Scientist: How does a nanobody grip a helical surface where charged side chains sit among small hydrophobic patches? That is the problem with this bacterial transcriptional activator domain-containing protein from unclassified Myxococcales.

The target sequence is: MELMRQRNSSVTDLHAQVSDALRLGRVAEALELYERMEKKKPNEPRWSHRKGELLHKMGRDLDAWMAYQRAVELYAAQGFEARAAATAKLMQQLQTHHSA

The starting nanobody is: QVQLVESGGGLAQAGGSLRLSCAASGRTDWINLMAWFRQPPGKEREFVAAGSWVLGKTYYADSVKGRFTISRDNAKNTVYLQMNSLKPEDTAVYYCAATDFLTPTPPELYDYWGQGTQVTVSS

Computed backbone of the complex, before any changes:
Amino acid sequence: MELMRQRNSSVTDLHAQVSDALRLGRVAEALELYERMEKKKPNEPRWSHRKGELLHKMGRDLDAWMAYQRAVELYAAQGFEARAAATAKLMQQLQTHHSA
Amino acid sequence: QVQLVESGGGLAQAGGSLRLSCAASGRTDWINLMAWFRQPPGKEREFVAAGSWVLGKTYYADSVKGRFTISRDNAKNTVYLQMNSLKPEDTAVYYCAATDFLTPTPPELYDYWGQGTQVTVSS
Repeated sequence: MELMRQRNSSVTDLHAQVSDALRLGRVAEALELYERMEKKKPNEPRWSHRKGELLHKMGRDLDAWMAYQRAVELYAAQGFEARAAATAKLMQQLQTHHSA
Repeated sequence: QVQLVESGGGLAQAGGSLRLSCAASGRTDWINLMAWFRQPPGKEREFVAAGSWVLGKTYYADSVKGRFTISRDNAKNTVYLQMNSLKPEDTAVYYCAATDFLTPTPPELYDYWGQGTQVTVSS
């Protein structure tokens, strides 16, 4: 079972696997793949951002907030200030919904 | 590499209709969401509508809900914006954008943009 999960482990292959899982409604698989990508590319903010989007869709808004916060920190550390600010806006929208 | 080509812009009268098209070509398998933005004269670019292909959802700005409809041709990587009940305030350059994010984002997070097409609505 685990061997089949390792077959296509390149960044490009994992990106395609996530898209396929999402099209088939396999949310738990997509989340697991995002977490694997974060471990493989810990300085890539896009994986944390997309994980946040998925977690928000699942109704896990606190977890989504933490994933977006990681993406903001990574964008800022790499000098992508406009992207950091844009992602922070998405994070703030989650706080509004969280105050219920 | 993705290329986006808009068409269908032009002049319309208030109350009229226009249909914009955005055809995507190249490595389109990376695209999860396509969106329309517009930039009115003297204003910042603003979100209009988006379709998430992987989530099967559509999104609209409040100012266009009930008047504009986004749709997709599944056989082609083409997204349409049907604009009905046009108003002079819909006058803007309309831009198509694409991203591998799952839901609408601020414009700084879109990876691919078209050249824009002018829509002018006269009274």

Colleague: It has to satisfy the charges while covering the nonpolar surface. Every structure and outcome here is predicted, and none is measured. Numbering runs sequentially along each chain, without an antibody scheme.

Scientist: With the starting design as the current lead, what happens when the binder's Thr103 goes to Arg and Leu109 to Val?

Colleague: Predicted binding is greatly reduced, and no reliable complex emerges. In the lead, Thr103 hydrogen-bonds to the target's Glu53, while Leu109 rests against its Tyr75, Arg83 and Ala86. Arginine may be too long and valine too short, but their effects can't be separated.

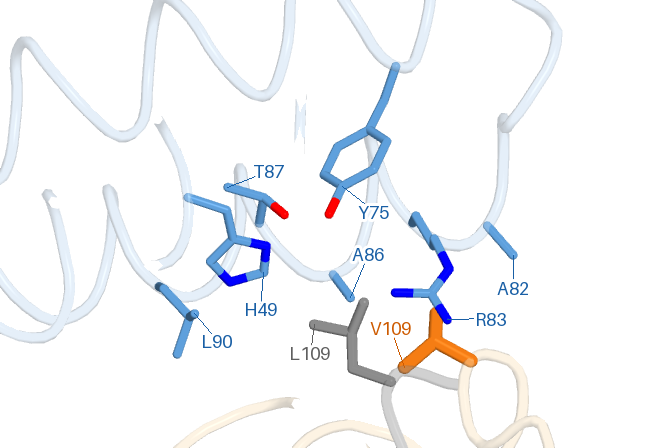
Leu109 to Val near the target's Tyr75, Arg83 and Ala86, with the old side chain gray, the new one orange and target residues blue. Each close-up shows one of several predicted models, with close polar atoms joined by dashes; a bond that most other predictions lack is treated as absent in the text.

Scientist: And Leu55 to Val with Phe101 to Leu?

Colleague: That leaves predicted binding essentially unchanged, so the lead stays. Leu55 only grazes the target's Lys57, and valine makes no lasting contact. Phe101 lies against the target's Arg46, His49, Arg50 and Glu53, and leucine keeps all but Arg50, suggesting that a ring is optional.

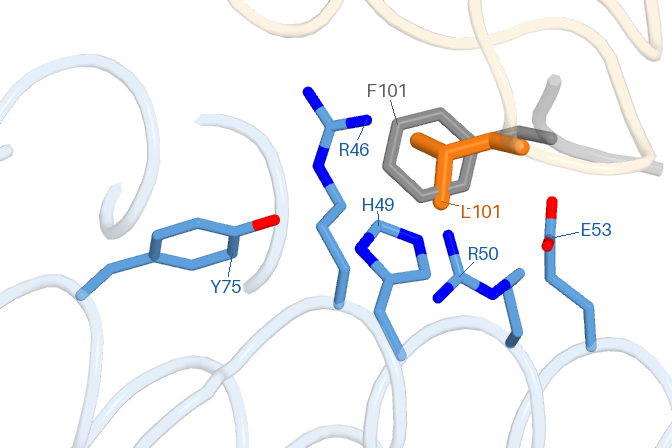
Phe101 to Leu beside the target's Arg46, His49, Arg50 and Glu53.

Scientist: What about Leu102 to Glu alone?

Colleague: Predicted binding is reduced. Leucine packs against the target's Leu22 and Glu53, with a backbone hydrogen bond to Glu53. Glutamate keeps Leu22, hydrogen-bonds to Tyr34 and forms a salt bridge with Arg50. However, the backbone bonds from both binder positions 102 and 103 to Glu53 disappear, and the new polar contacts apparently don't repay that loss.

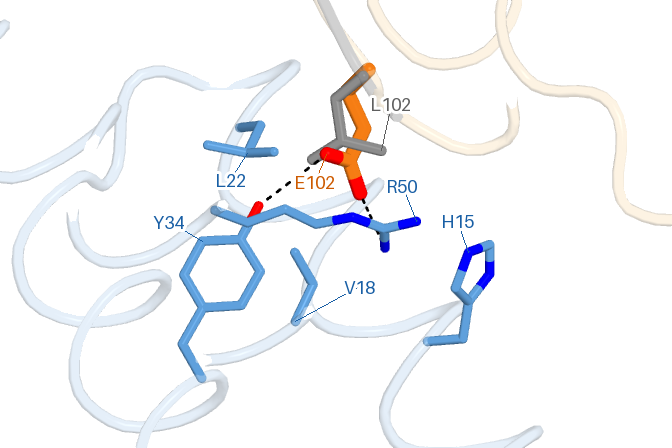
Leu102 to Glu near the target's Leu22, Tyr34 and Arg50, with the old binder laid onto the new pose.

Scientist: How does Trp30 to Gly fare alongside Leu109 to Phe?

Colleague: Predicted binding is sharply reduced, with no dependable pose. Glycine removes the ring that covers the target's Thr12 and His15, while phenylalanine brings more bulk to the Tyr75 patch. This pair alone can't show which matters.

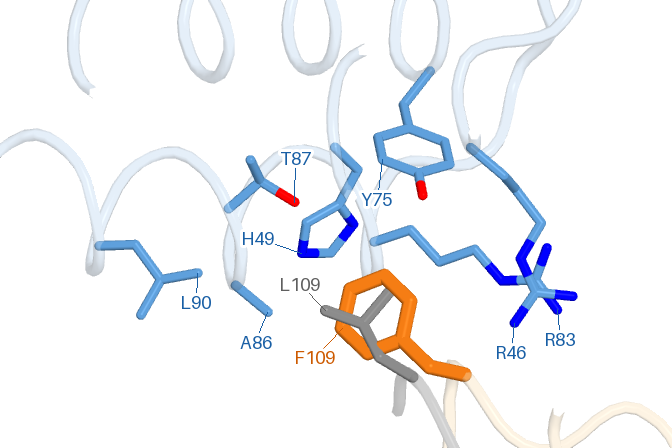
Leu109 to Phe among the target's Tyr75, Arg83 and Ala86.

Scientist: Suppose Val54 becomes Trp and Asp100 becomes Ala.

Colleague: Then predicted binding is reduced. The binder's Val54 touches the target's Leu22, and tryptophan adds packing and a hydrogen bond with Ser19. But Asp100 forms salt bridges with the target's Arg46 and Arg50, whereas alanine merely brushes His15 and Arg50. That loss may outweigh the gain.

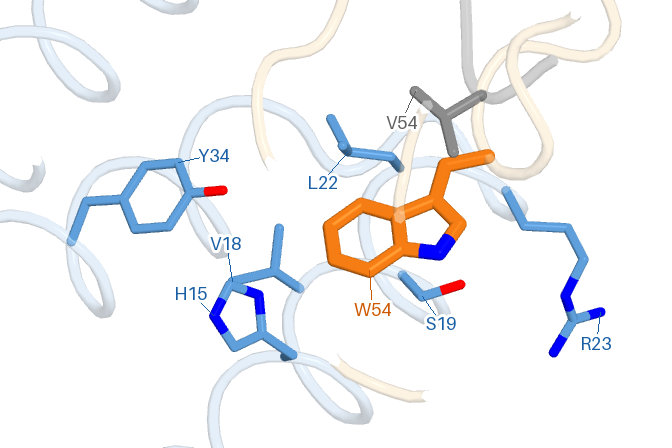
Val54 to Trp beside the target's Ser19 and Leu22.

Scientist: What of Val54 to Thr with Leu102 to Pro?

Colleague: Predicted binding is heavily reduced, and the complex can't be placed with confidence. Threonine brings a hydroxyl toward the target's nonpolar Leu22. Proline restricts the loop and lacks a backbone NH, which could disrupt bonding to the target's Glu53. Either may contribute.

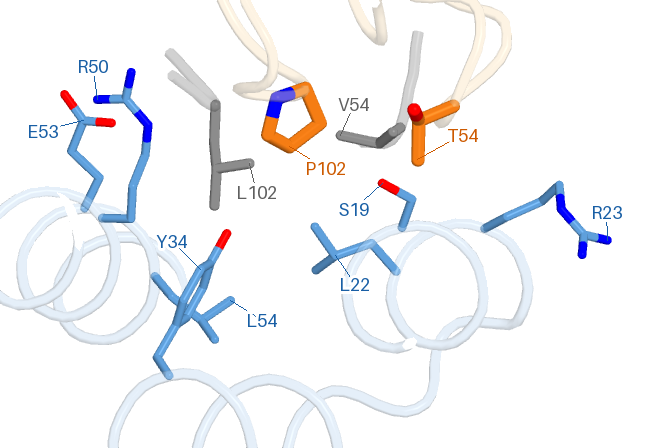
Leu102 to Pro and Val54 to Thr near the target's Leu22, Arg50 and Glu53.

Scientist: And Asp100 to Gly by itself?

Colleague: Predicted binding is reduced. The salt bridges to the target's Arg46 and Arg50 vanish, leaving only a faint touch on Arg50. As a lone mutation, it shows that aspartate contributes, probably through those bonds, although glycine may also loosen the loop.

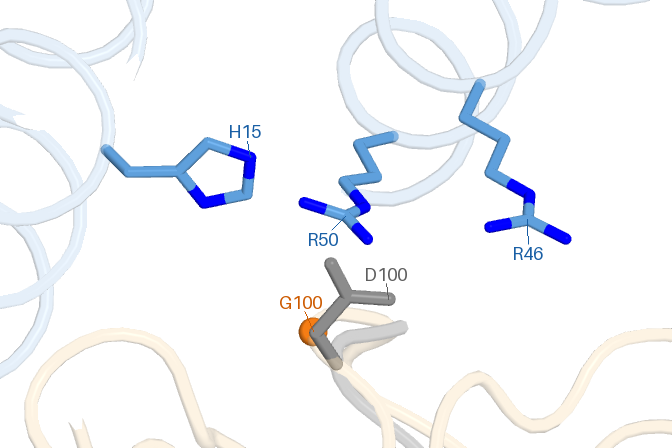
Asp100 to Gly facing the target's Arg46 and Arg50.

Scientist: Where does Phe101 to Met with Leu102 to Lys leave us?

Colleague: With predicted binding greatly reduced and no trustworthy pose. Both original residues pack against the target's Glu53. Methionine trades a rigid ring for a flexible chain, and lysine may put positive charge near the target's Arg50. Leucine's acceptability at 101 makes lysine the likelier cause, but that is inference.

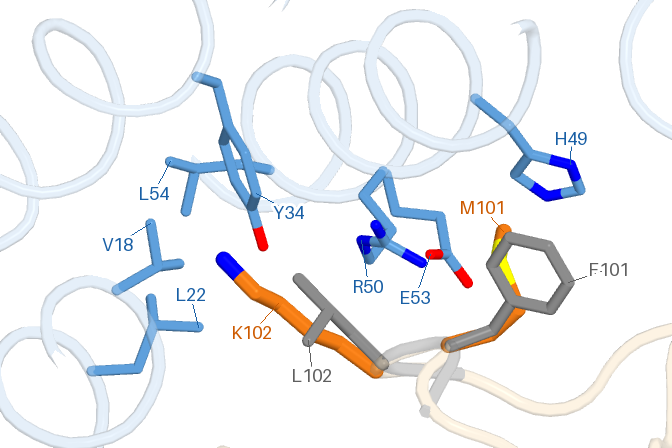
Phe101 to Met and Leu102 to Lys near the target's Leu22, Arg50 and Glu53, with the variant laid onto the earlier pose.

Scientist: How about Trp30 to Leu and Asp100 to Gln?

Colleague: Predicted binding is about unchanged, and the starting design remains the lead. Leucine lets go of the target's Thr12 and His15, while glutamine replaces the salt bridges with a hydrogen bond to Arg50. A neutral polar group at 100 may therefore suffice, unless the two mutations offset each other.

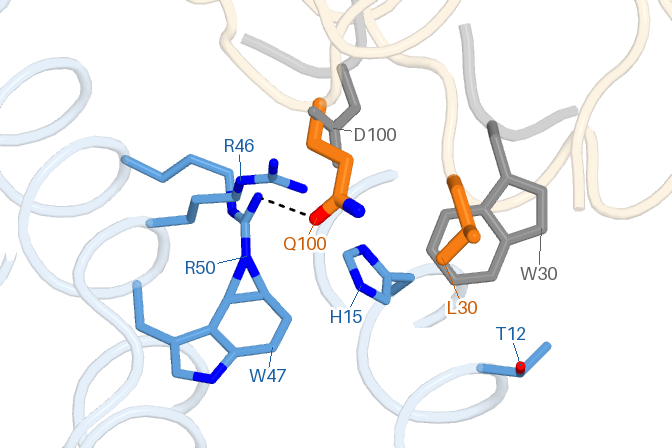
Asp100 to Gln and Trp30 to Leu near the target's Thr12, His15, Arg46 and Arg50.

Scientist: What comes of Asp100 to Pro with Thr103 to Lys?

Colleague: Predicted binding is severely reduced, without a credible pose. Proline cannot pair with the target's arginines as aspartate does. Lysine could in principle attract the target's Glu53, but may not reproduce threonine's short-range hydrogen bonding. Neither mutation is isolated.

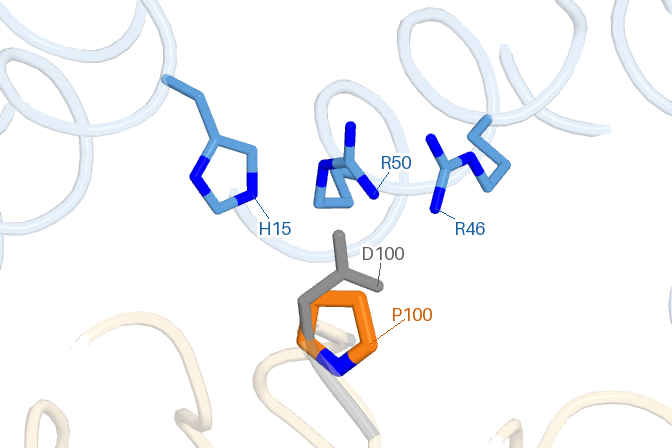
Asp100 to Pro near the target's Arg46 and Arg50, with the variant laid onto the earlier pose.

Scientist: And Val54 to Met alone?

Colleague: Predicted binding is improved, and this becomes the current lead. Where valine reaches only the target's Leu22, methionine spreads across Val18, Ser19 and Leu22. The binder's Leu102 gives up its own Leu22 contact, but a long, flexible, nonpolar chain seems to suit this helix face.

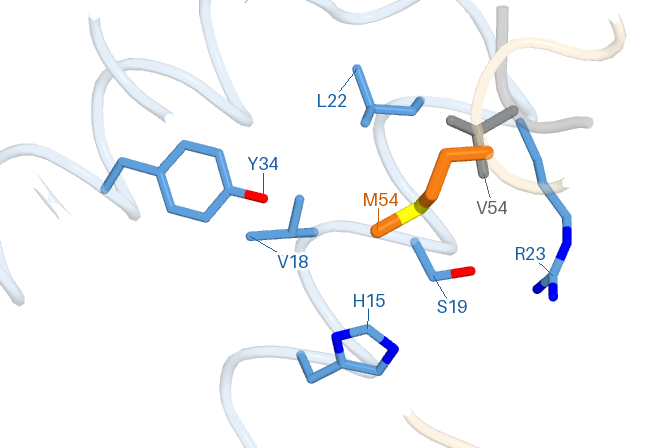
Val54 to Met beside the target's Val18, Ser19 and Leu22.

Scientist: On that background, what do Asn32 to Leu and Gly56 to Asp do?

Colleague: Predicted binding is improved, so both carry forward. Leucine packs on the target's His15, where asparagine hydrogen-bonds to it. The binder's Asp29 loses a backbone bond to His15, and Asp100 gains one to Arg50. Position 56 makes no persistent contact either way. Covering the histidine ring may help, though an indirect effect of Asp56 is possible.

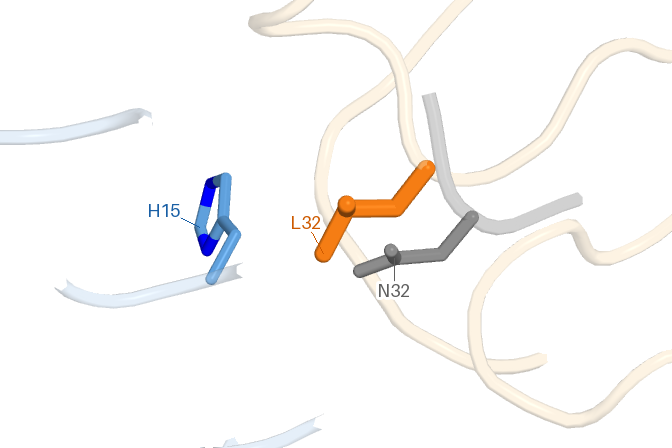
Asn32 to Leu beside the target's His15.

Scientist: What about Asp29 to Phe with Phe101 to Tyr?

Colleague: Predicted binding is effectively unchanged, and neither is kept. Tyrosine preserves phenylalanine's packing and adds a hydrogen bond to the target's Tyr75. Meanwhile, Phe29 hardly reaches the target's Thr12, which Asp29 both packs against and hydrogen-bonds to. The effects may cancel, or both may be small.

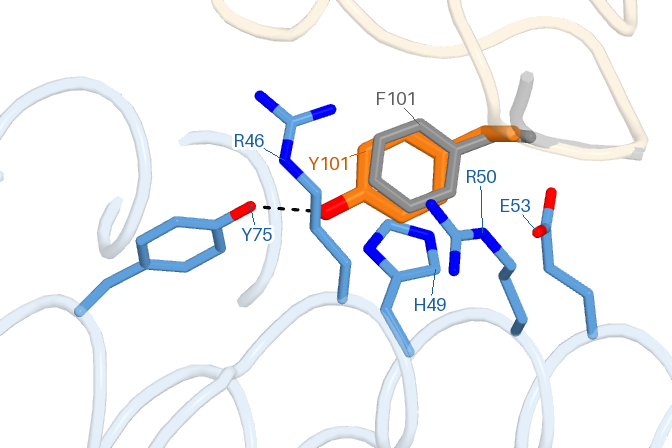
Phe101 to Tyr among the target's Arg46, His49, Arg50, Glu53 and Tyr75.

Scientist: And Leu102 to Tyr with Tyr112 to Phe?

Colleague: Predicted binding is greatly reduced, leaving the pose uncertain. In the current lead, Leu102 nestles against the target's Tyr34, Arg50 and Glu53, keeping its backbone bond to Glu53. The binder's Tyr112 has no regular target contact, so crowding at 102 is the more plausible explanation, though unproven.

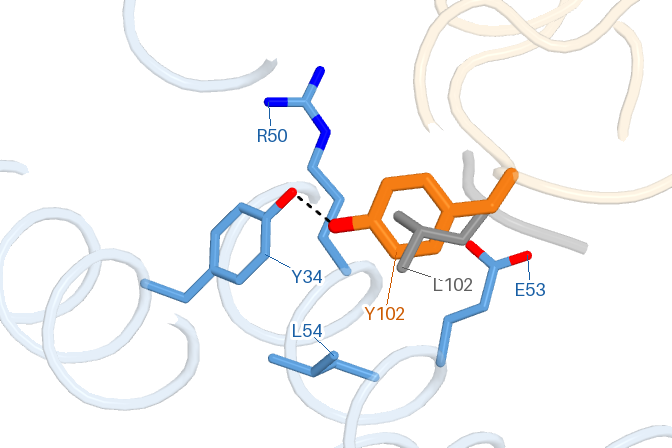
Leu102 to Tyr near the target's Tyr34, Arg50 and Glu53.

Scientist: What follows from the binder's Trp30 to Ser and Lys57 to Ser?

Colleague: Predicted binding is improved, making this the current lead. Trp30, which by now rests on the target's Val11, gives way to a serine with no stable contact. The binder's Ser57 just skims the target's Lys57, and Met54 loses the target's Leu22. These contacts don't explain the gain. Removing a positive charge near the target's lysine might help.

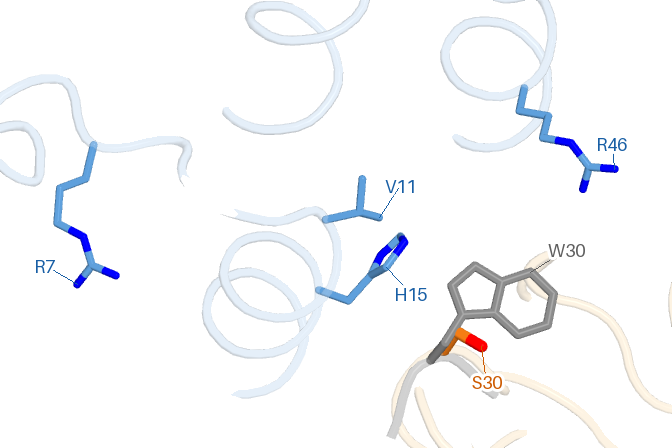
Trp30 to Ser near the target's Val11 and His15.

Scientist: How does Leu109 to Phe do by itself?

Colleague: Predicted binding is sharply reduced, and the pose shifts. Phenylalanine keeps the target's Tyr75 and Arg83, trades Ala86 for His49, and makes a backbone bond to Arg46. Across the interface, the binder's Asp29, Leu32 and Met54 slide from the target's Thr12, His15 and Val18 toward Ser19 and Leu22. The ring seems too bulky for leucine's place, which could also explain the earlier result with Trp30 to Gly.

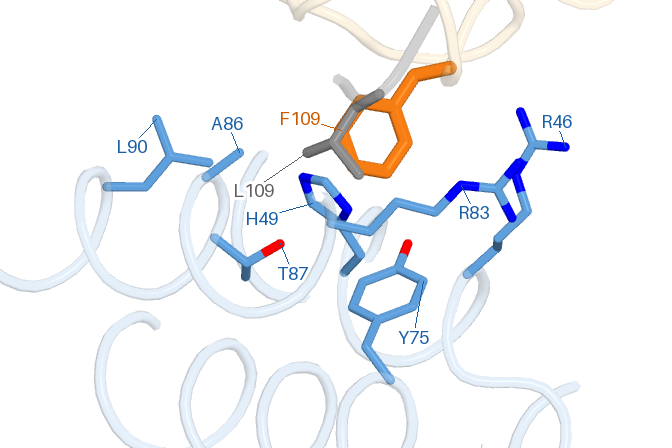
Leu109 to Phe among the target's Arg46, His49, Tyr75, Arg83 and Ala86.

Scientist: And Leu32 to Pro with Leu109 to Glu?

Colleague: Predicted binding is greatly reduced, and no convincing complex forms. Proline may distort the loop facing the target's His15. Glutamate, despite the target's nearby Arg83, puts charge where leucine covers Tyr75 and Ala86. Either could be responsible.

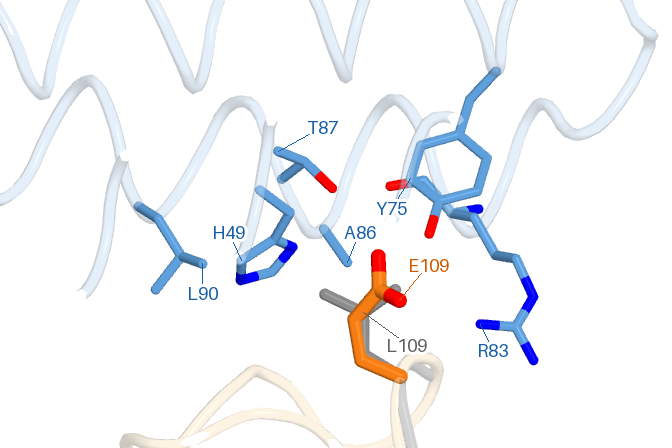
Leu109 to Glu near the target's Tyr75, Arg83 and Ala86, with the variant laid onto the earlier pose.

Scientist: Which design comes out best overall?

Colleague: The one carrying Trp30 to Ser, Asn32 to Leu, Val54 to Met, Gly56 to Asp and Lys57 to Ser. Its predicted binding is greatly improved over the start, with a confidently modelled interface.

Its sequence is: QVQLVESGGGLAQAGGSLRLSCAASGRTDSILLMAWFRQPPGKEREFVAAGSWMLDSTYYADSVKGRFTISRDNAKNTVYLQMNSLKPEDTAVYYCAATDFLTPTPPELYDYWGQGTQVTVSS

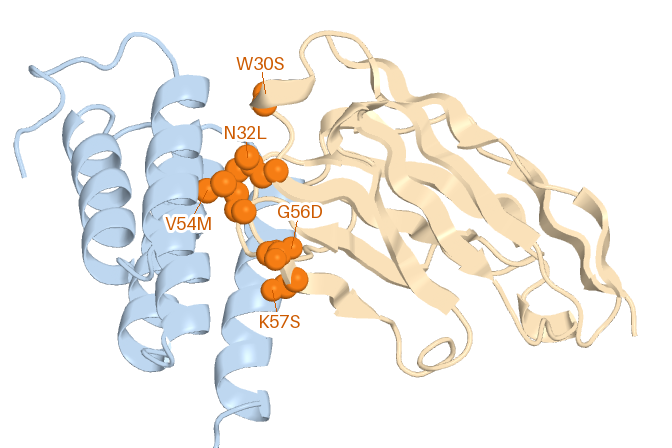
The whole final complex, with the target pale blue, the binder pale orange and side chains that differ from the start as orange spheres.

Scientist: So what does this target want from a binder?

Colleague: The predictions favor preserving CDR3 and refining the loops around it. Position 100 needs a polar side chain that reaches the target's Arg50, with aspartate also pairing with Arg46. Position 101 appears to accept phenylalanine, tyrosine or leucine. Leu102 and Thr103 hold the target's Glu53 through hydrogen bonds, and Leu109 fits its Tyr75, Arg83 and Ala86. The binder's Pro106, Glu108 and Asp111 add contacts, though none is varied here.

Outside CDR3, the predictions favor methionine at 54 against the target's His15, Val18 and Ser19, and probably leucine at 32 against His15. Position 30 needs no large ring. They argue against stripping the side chain at 100, adding bulk at 109, or seeking a salt bridge at 102 at the expense of backbone bonds. Prolines in these loops and long basic residues at 102 or 103 also look risky, though that evidence comes only from paired mutations.